# Reading a nanobody interface on the DUF7684 domain-containing protein

The target is the DUF7684 domain-containing protein from Pseudomonadota, and the binder is a nanobody. Both chains are numbered sequentially.

Target: MSDVPVYLHLPGGSTPPDLGGPSPFRAVVMVEQIVPLEWQMAVSDWLVRSGCLSMMAWGRDCGYWDDSVDLASLRILGYGEIPDDQLVMTSWHEHESLSDVFSFSKRHAFHSEVELQRTLLVHIADRSQEPYMLRTYAEA

Starting nanobody: EVQLVESGGGVVQPGGSLRLSCVASRITFRISAMAWYRQTPGNQRDWLATIFSMGLTVYADSVKGRFTVSRDNAKNTVYLQMNSLRPEDTALYYCRDYLGQYWGQGTLVTVSS

Co-folded model of the target and the binder:
């Protein structure tokens, strides 16, 4: 059964949508805009509170996006030992193609304690590119 | 899987310094965040410090100003510089891949005269 991701266009500065309560998912965060740090931190908090347990960052400042999600996890879950089923796994994919990061999401972005049945493609950009992103994901 | 190996522990007098290392091997991706913990017998592991991929650091109040964490991403290595050591710093020191999947075996630090 193929994994069909959900595409979310999230222009910089916009309010992330309510995902209807925390359910485990993986996210590919594709950053194609310069954004204010406070907004980046707010989006990172939103991912963690929404149930993201695996986040792959790609694009502009992807290492800093990896860090902001890790920091959000520490702020929300605490600096002590975090239960294995609540760990947020992060990676950043500098110098990789979009197809490579989507392939990584499909083949390597497991969570050791929780089966992740849903994938969210968060596209931080001025313009939506849903058909292109979904096609690229499918073909990866 | 990732393997974490701590080193640099030993016996030191109060007021002394030690530098611990944590080397990650068998990895297929860059390590994002690494943390240091310590444990005394009969107690839970205490978080000490975290260093993130891009160098941001956060410290527990108990070690601020005495301990410094740093990293060398090219070597997949994280360091803990411990200065002004006290007998209460005696513990088994662990590093952890912050994803929580991997712990090292620990390196023993003993502070005594």
């Amino acid at each position: 059964m193929s994994d069909v991701p959900v595409y979310l266009h999230l222009p910089g500065g916009s309010t992330p949508p309510d995902l209807g309560g925390p359910s485990p998912f993986r996210a590919v965060v594709m950053v194609e805009q310069i954004v204010p740090l406070e907004w980046q931190m707010a989006v990172s908090d939103w991912l963690v509170r929404s149930g993201c347990l695996s986040m792959m960052a790609w694009g502009r400042d992807c290492g800093y996006w990896d860090d902001s999600v890790d920091l959000a996890s520490l702020r929300i879950l605490g600096y002590g030992e975090i239960p294995d089923d609540q760990l947020v796994m992060t990676s950043w994919h500098e110098h990789e193609s979009l197809s490579d990061v989507f392939s990584f999401s499909k083949r390597h972005a497991f969570h050791s304690e929780v089966e992740l049945q849903r994938t969210l493609l968060v596209h931080i950009a001025d313009r939506s590119q849903e058909p292109y992103m979904l096609r690229t994901y499918a073909e990866a | 899987e990732v393997q974490l190996v701590e080193s640099g522990g030993g016996v030191v007098q109060p007021g002394g310094s030690l530098r611990l290392s944590c080397v990650a091997s068998r990895i297929t991706f860059r390590i994002s965040a690494m943390a240091w913990y310590r444990q005394t017998p009969g107690n839970q592991r205490d978080w000490l410090a975290t260093i993130f991929s891009m160098g941001l650091t956060v410290y527990a109040d108990s070690v601020k100003g005495r301990f410094t964490v740093s990293r060398d991403n090219a070597k997949n290595t994280v360091y803990l510089q411990m200065n002004s050591l006290r007998p209460e710093d005696t513990a088994l020191y662990y590093c952890r891949d912050y994803l929580g999947q991997y712990w090292g075996q620990g390196t023993l630090v003993t502070v005594s005269s």

Every structure here is computed, and every statement about binding is a model's prediction, not a measurement.

## CDR2 and the helix from Asp67 to Leu74

The running best is the starting nanobody. What happens when p.Phe52Val trims an aromatic ring in CDR2 to a small branched side chain?

Result: the design is predicted to bind about as well as the running best, which stays unchanged. Phe52 packs against the target's Asp67, Asp70, Leu71 and Leu74. Val52 keeps only Asp67 and Leu71, while the binder's Ser32 gains a hydrogen bond to Asp70. That new bond may offset some of the lost packing.

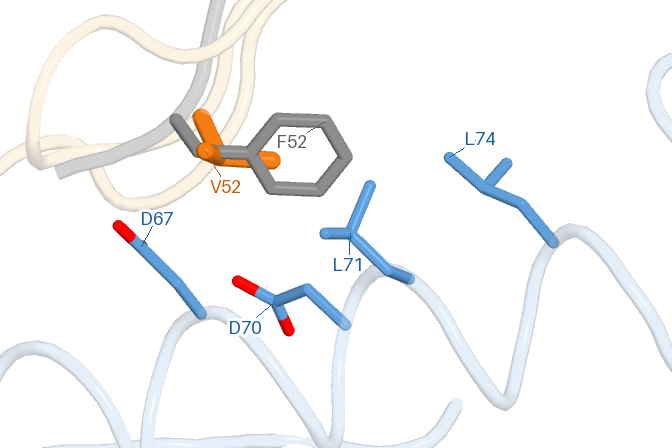
Close-up of p.Phe52Val, with the old side chain in gray, the new one in orange and the target's Asp67, Asp70, Leu71 and Leu74 in blue. Throughout, dashed lines are the polar contacts of just the one model drawn; the text counts only contacts that most of the models share.

Two residues along CDR2, p.Met54Pro swaps a long, flexible side chain for a rigid ring. Does the loop accept it?

Result: this design comes out behind in the prediction, so Met54 stays. Met54 packs on the target's Gly63, Tyr64 and Asp67, and its backbone hydrogen-bonds to Asp67. With Pro54 the model settles on no reliable placement, so its contacts can't be read. Proline's stiffness may suit this position poorly.

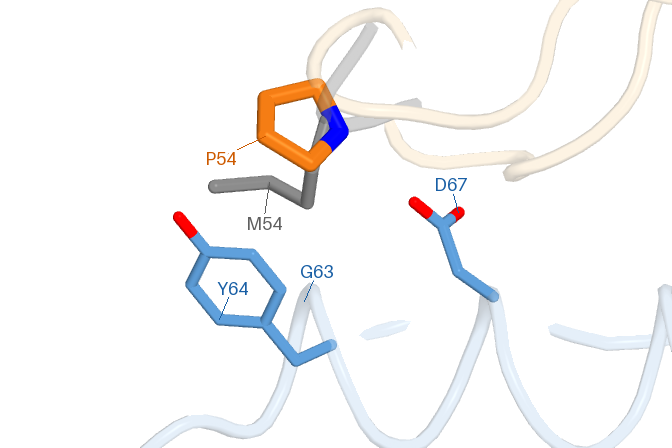
Close-up of p.Met54Pro, laid onto the earlier design's pose, near the target's Gly63, Tyr64 and Asp67.

## CDR3, CDR1 and the acidic residues

In CDR3, p.Gln101Lys replaces a neutral side chain with a positively charged one. Does the charge matter?

Result: the model sees no real difference, and Gln101 is kept. Gln101 makes only slight contact with the target's Leu87, Met89 and Ser112, whereas Lys101 forms salt bridges with Asp84 and Glu113. The contacts alone would suggest a gain, so they don't explain the level result.

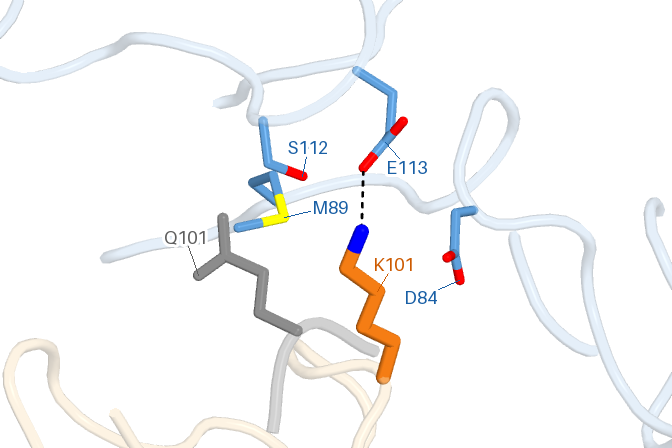
Close-up of p.Gln101Lys, with the target's Asp84, Met89, Ser112 and Glu113.

In CDR1, p.Ser32Gln lengthens a polar side chain. Is reach useful here?

Result: the prediction is again level, and Ser32 stays. Both residues only graze the target, around Asp66, Asp70 and Thr90. Elsewhere, the side chains of Arg30 and Arg96 gain hydrogen bonds to the backbones of Trp92 and Gly80. Glutamine's extra length may simply find no firm partner.

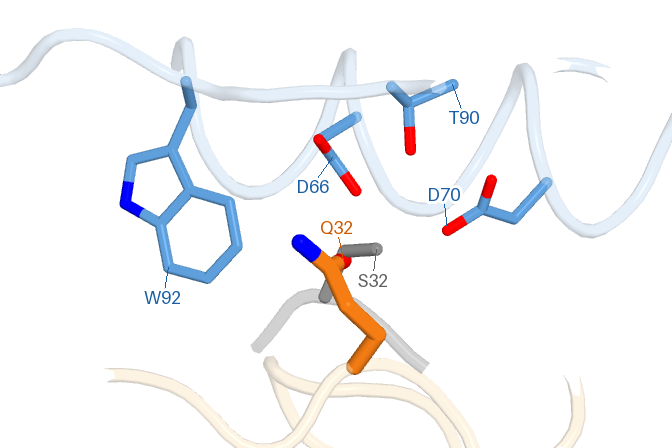
Close-up of p.Ser32Gln, with the target's Asp66, Asp70, Thr90 and Trp92.

Now two mutations arrive together: p.Phe52Ile in CDR2 and p.Arg96Pro in CDR3. How does p.Phe52Ile/p.Arg96Pro fare?

Result: the double mutant is less likely to bind, by the model, and neither change is carried forward. Phe52 has the broad packing described above, and Arg96 lies lightly against Glu81, Ile82 and Asp84. The model gives no dependable pose for the new pair. Losing arginine's positive charge near acidic residues may hurt, but neither mutation is tested alone.

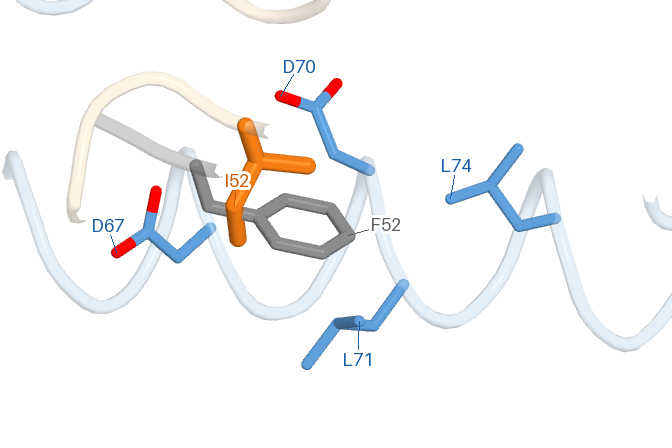
Close-up of p.Phe52Ile, with the target's Asp67, Asp70, Leu71 and Leu74.

## CDR3 and CDR1 around Asp70

In CDR3, p.Leu99His trades a greasy side chain for a polar aromatic one. Which does this spot prefer?

Result: the histidine design is predicted to bind far better and becomes the running best. Leu99 packs only on the target's Met89. His99 still packs there, adds Thr90, and hydrogen-bonds to both Asp70 and Thr90. A ring that can pack and also make polar contacts probably suits this mixed surface.

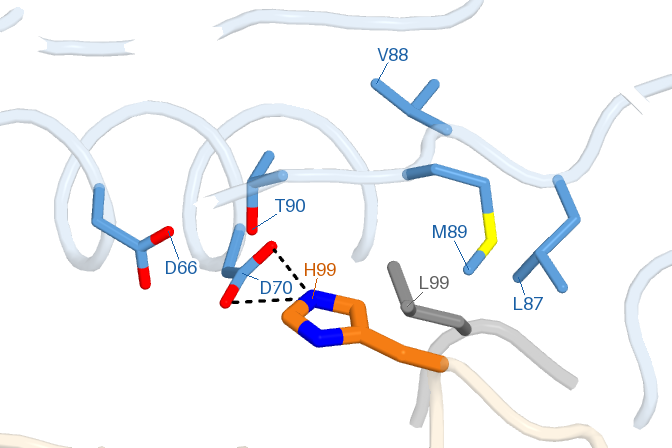
Close-up of p.Leu99His, with the target's Asp66, Asp70, Leu87, Val88, Met89 and Thr90.

With His99 in place, CDR1 takes two mutations, p.Phe29Asp/p.Ala33Leu. One adds charge, the other greasy bulk. What does the pair do?

Result: it comes out far ahead in the prediction, and both mutations are carried forward. Phe29 only brushes the target's Phe104, and Asp29 has no lasting contact. Ala33 scarcely meets Asp70, but Leu33 packs on Asp70 and Leu74. Tyr37 also gains a hydrogen bond to the backbone of Gly80, and Leu56 now packs on Leu71. Leu33's added greasy surface is the likelier help, though the two changes are never separated.

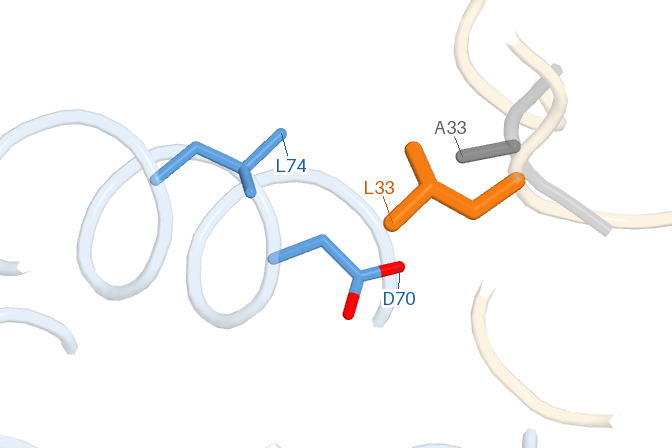
Close-up of p.Ala33Leu, with the target's Asp70 and Leu74.

Beside His99, p.Tyr98Ile removes a large aromatic ring and its hydroxyl. Is the tyrosine needed?

Result: the isoleucine design is more likely to bind, by the model, and is the new running best. Tyr98 packs on Leu74 and hydrogen-bonds to the backbone of Tyr79; Ile98 merely grazes Leu87. Tyr37 and His99 each lose a hydrogen bond to the target's backbone, while Gln101 gains one to Asp84. That gain may help, but the contacts as a whole don't account for the improvement.

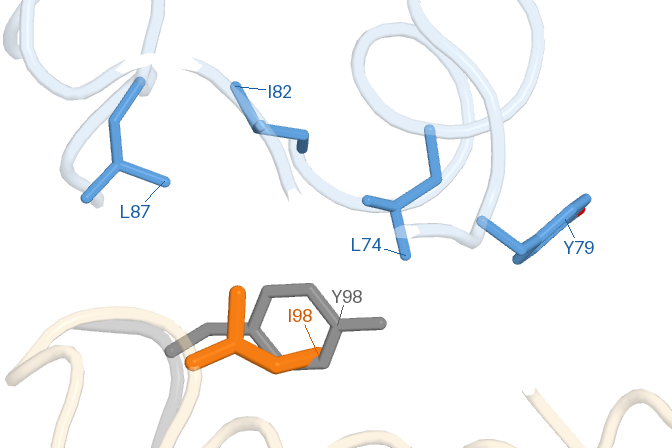
Close-up of p.Tyr98Ile, with the target's Leu74, Tyr79, Ile82 and Leu87.

## CDR2 and CDR3 on either side

In CDR2, p.Leu56Gly strips away a whole side chain. How much does that cost?

Result: almost nothing; the two are level in the prediction, and Leu56 remains. Leu56 packs on the target's Leu71, and Gly56 has no lasting contact. That packing probably contributes little by itself.

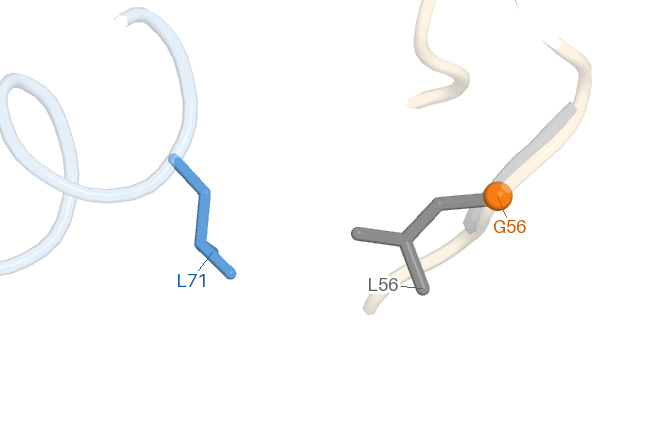
Close-up of p.Leu56Gly, with the target's Leu71.

In CDR3, p.Ile98Tyr/p.Gln101Val restores the earlier tyrosine and makes its neighbor greasy. Does the pair suit the running best?

Result: this design is predicted to bind far worse and is dropped. Tyr98 regains its packing on Leu74 and its hydrogen bond to the backbone of Tyr79, and the lost bonds of Tyr37 and His99 return as well. Val101 still packs on Leu87 but can't keep Gln101's hydrogen bond to Asp84. That loss may matter, and the result agrees with the earlier preference for Ile98, but the shares can't be separated.

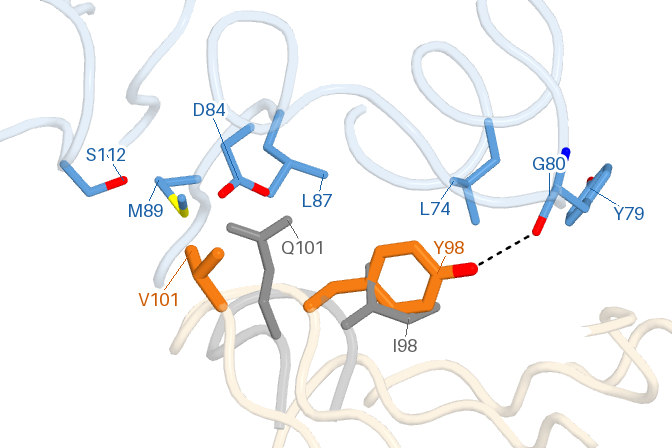
Close-up of p.Ile98Tyr/p.Gln101Val, with the target's Leu74, Tyr79, Gly80, Asp84, Leu87, Met89 and Ser112.

Back in CDR2, p.Ser53Arg puts a long, positive side chain near acidic Asp66 and Asp67. Does it pay?

Result: the arginine design falls behind in the prediction, so Ser53 stays. Both residues pack on Trp92 and hydrogen-bond to Asp67 through their backbone. The contacts don't explain the drop; arginine's bulk may be a burden here.

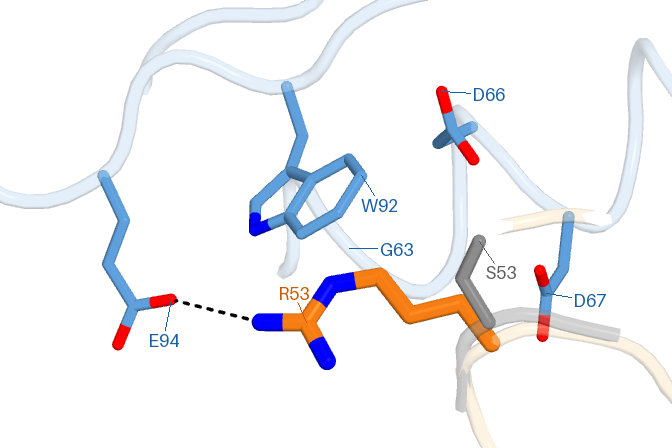
Close-up of p.Ser53Arg, with the target's Gly63, Asp66, Asp67, Trp92 and Glu94.

The same CDR2 position gets a small greasy residue while CDR3 changes too: p.Ser53Val/p.Arg96His. What is the net effect?

Result: the pair is neither ahead nor behind, by the model, and the running best stands. Val53 keeps both of Ser53's contacts. His96 loses Arg96's salt bridge with Glu81, but Tyr37 shifts its hydrogen bond from the backbone of Tyr79 to that of Glu81 and packs there. This shift may compensate for the lost charge pair.

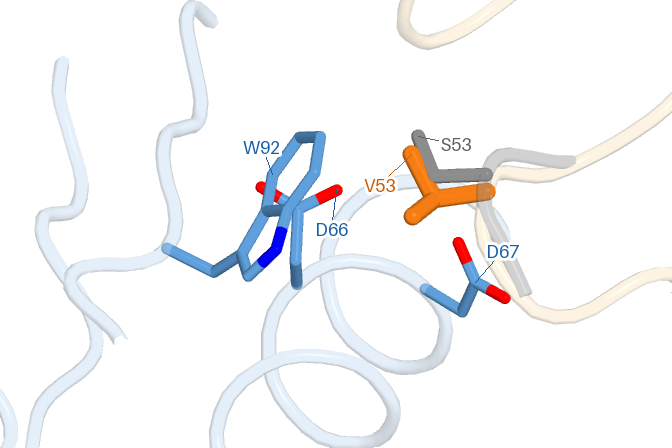
Close-up of p.Ser53Val, with the target's Asp66, Asp67 and Trp92.

## CDR1 and CDR3 across the helix and Leu87

In CDR1, p.Leu33His offers Asp70 a polar partner in place of a greasy one. Is that a good trade?

Result: the design is much less likely to bind, by the model, and Leu33 is kept. His33 does hydrogen-bond to Asp70 and pack on it, but contact with Leu74 disappears. Leu56 and Val58 also lose their packing on Leu71 and Tyr79. A greasy side chain probably matches Leu74 better.

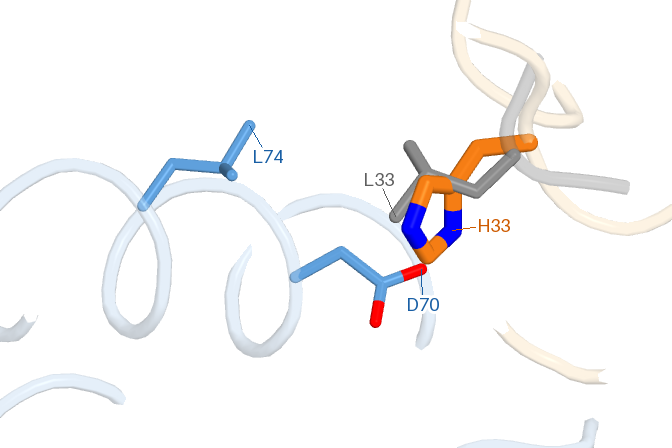
Close-up of p.Leu33His, with the target's Asp70 and Leu74.

In CDR3, p.Ile98Asn keeps a modest size but turns the side chain polar. Does position 98 mind?

Result: the asparagine design comes out far behind in the prediction, and Ile98 stays. Both residues only skim Leu87. Ser32 gains hydrogen bonds to Asp70 and Thr90, and Ser53 gains one to Asp67. Against that, Leu33 loses Leu74, Leu56 loses Leu71, and Gln101 loses Asp84. A polar side chain may fit poorly beside Leu87.

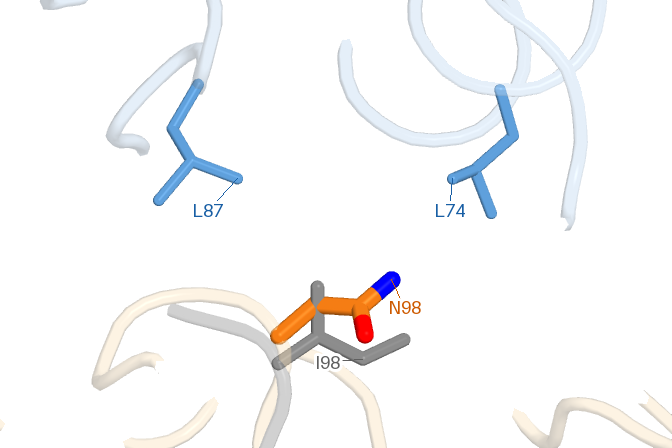
Close-up of p.Ile98Asn, with the target's Leu74 and Leu87.

Next, p.Ser53Arg/p.Ile98Thr combines the CDR2 arginine with a small polar residue in CDR3. Where does the pair land?

Result: it is predicted to bind far worse, and neither mutation is kept. Arg53 still packs on Trp92 but loses the backbone hydrogen bond to Asp67. Thr98 lightly touches Asp70 instead of Leu87, and Arg30 loses its hydrogen bond to Trp92's backbone. Arg53 alone already does worse; threonine's polarity may add to the harm, though it is never tried alone.

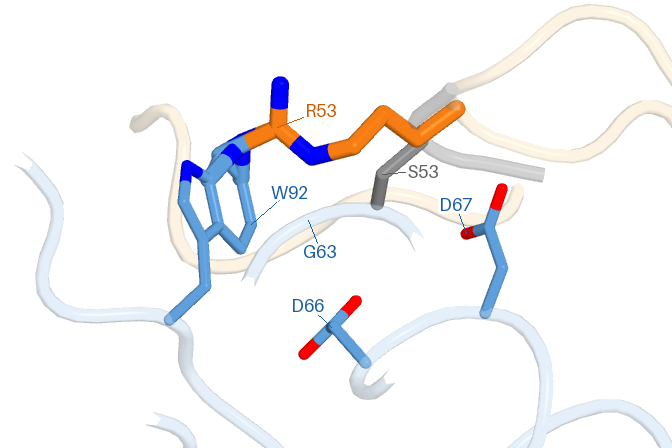
Close-up of p.Ser53Arg, with the target's Gly63, Asp66, Asp67 and Trp92.

Then p.Arg30Lys/p.Arg96Gly keeps the charge in CDR1 but removes it in CDR3. Does the interface hold?

Result: the design is less likely to bind, by the model, and both arginines stay. Lys30 retains the packing on Trp92 and the hydrogen bond to its backbone. Gly96 gives up the salt bridge with Glu81, and Trp103 stops packing on that residue. The missing charge pair is a plausible cause, but the two mutations aren't separated.

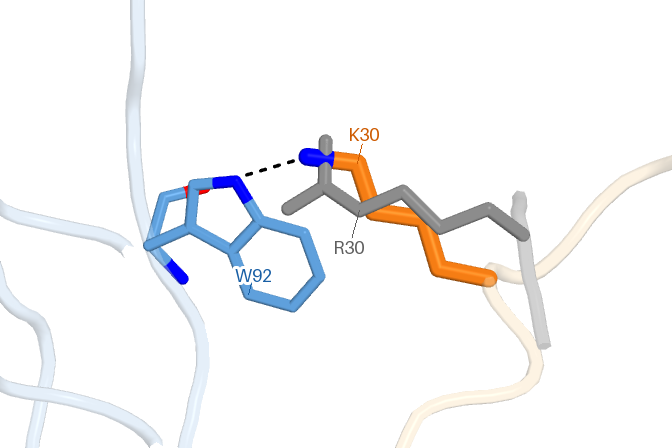
Close-up of p.Arg30Lys, with the target's Trp92.

What if p.Leu33Arg/p.His99Ser changes both residues that meet Asp70?

Result: the pair comes out far behind in the prediction and is rejected. Leu33 packs on Asp70 and Leu74; His99 hydrogen-bonds to Asp70 and packs on Met89 and Thr90. The model finds no trustworthy pose for the replacements. Losing greasy surface at 33 and an aromatic ring at 99 may both hurt, in unknown proportion.

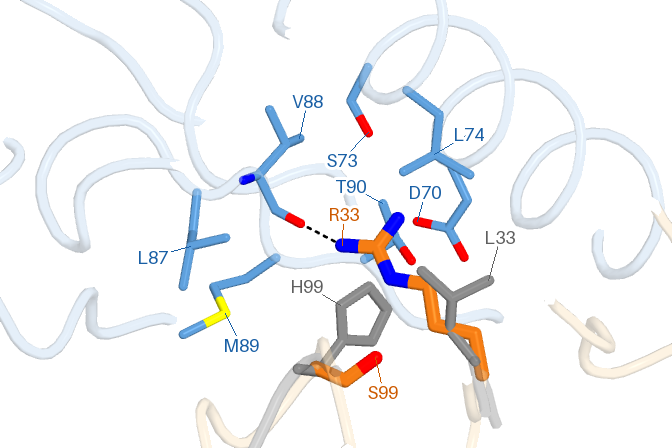
Close-up of p.Leu33Arg/p.His99Ser, with the target's Asp70, Ser73, Leu74, Leu87, Val88, Met89 and Thr90.

Finally, p.Met54Ile/p.Gln101Lys pairs a shorter greasy residue in CDR2 with the CDR3 lysine. Can the running best absorb both?

Result: no; the design is predicted to bind far worse, and the running best is unchanged. Ile54 keeps Tyr64, Asp67 and the backbone hydrogen bond, but loses Gly63. Lys101 still packs on Leu87, yet it bonds to Ser112 rather than Asp84. Ser53 gains a hydrogen bond to Asp67. The lost Asp84 contact may contribute, but the blame can't be divided.

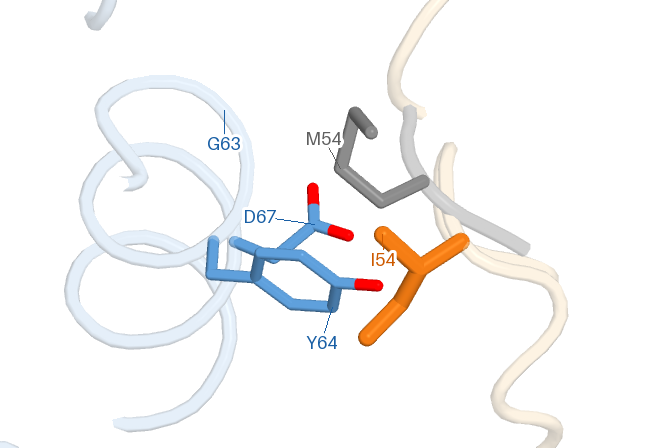
Close-up of p.Met54Ile, with the target's Gly63, Tyr64 and Asp67.

## What this target wants from a binder

The overall best carries p.Phe29Asp/p.Ala33Leu/p.Tyr98Ile/p.Leu99His and is predicted to bind far better than the starting nanobody.

Final nanobody: EVQLVESGGGVVQPGGSLRLSCVASRITDRISLMAWYRQTPGNQRDWLATIFSMGLTVYADSVKGRFTVSRDNAKNTVYLQMNSLRPEDTALYYCRDIHGQYWGQGTLVTVSS

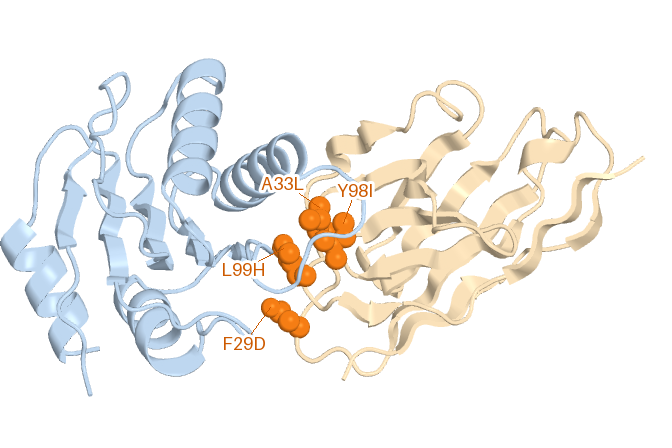
The whole final complex, with the target in pale blue, the binder in pale orange and the side chains that differ from the start as orange spheres.

The predictions favor a greasy residue at 33, where leucine meets Leu74, and histidine at 99, facing Asp70, Met89 and Thr90. At 98 they favor isoleucine over tyrosine or asparagine, though its few contacts don't show why.

In CDR2, Met54 looks worth keeping: proline does worse alone, and isoleucine fails only in company. Position 53 prefers a small residue to arginine. Phe52 tolerates valine and Leu56 tolerates glycine, so lost packing isn't always costly.

Charge needs care. Arg96 pairs with Glu81, but its value remains uncertain because its replacements always come with other mutations. Gln101 reaches Asp84 in the final design; lysine there is level alone in the starting design and does badly later beside Ile54. The predictions advise against adding positive charge just because acidic residues are near, and against polar replacements at 33 and 98.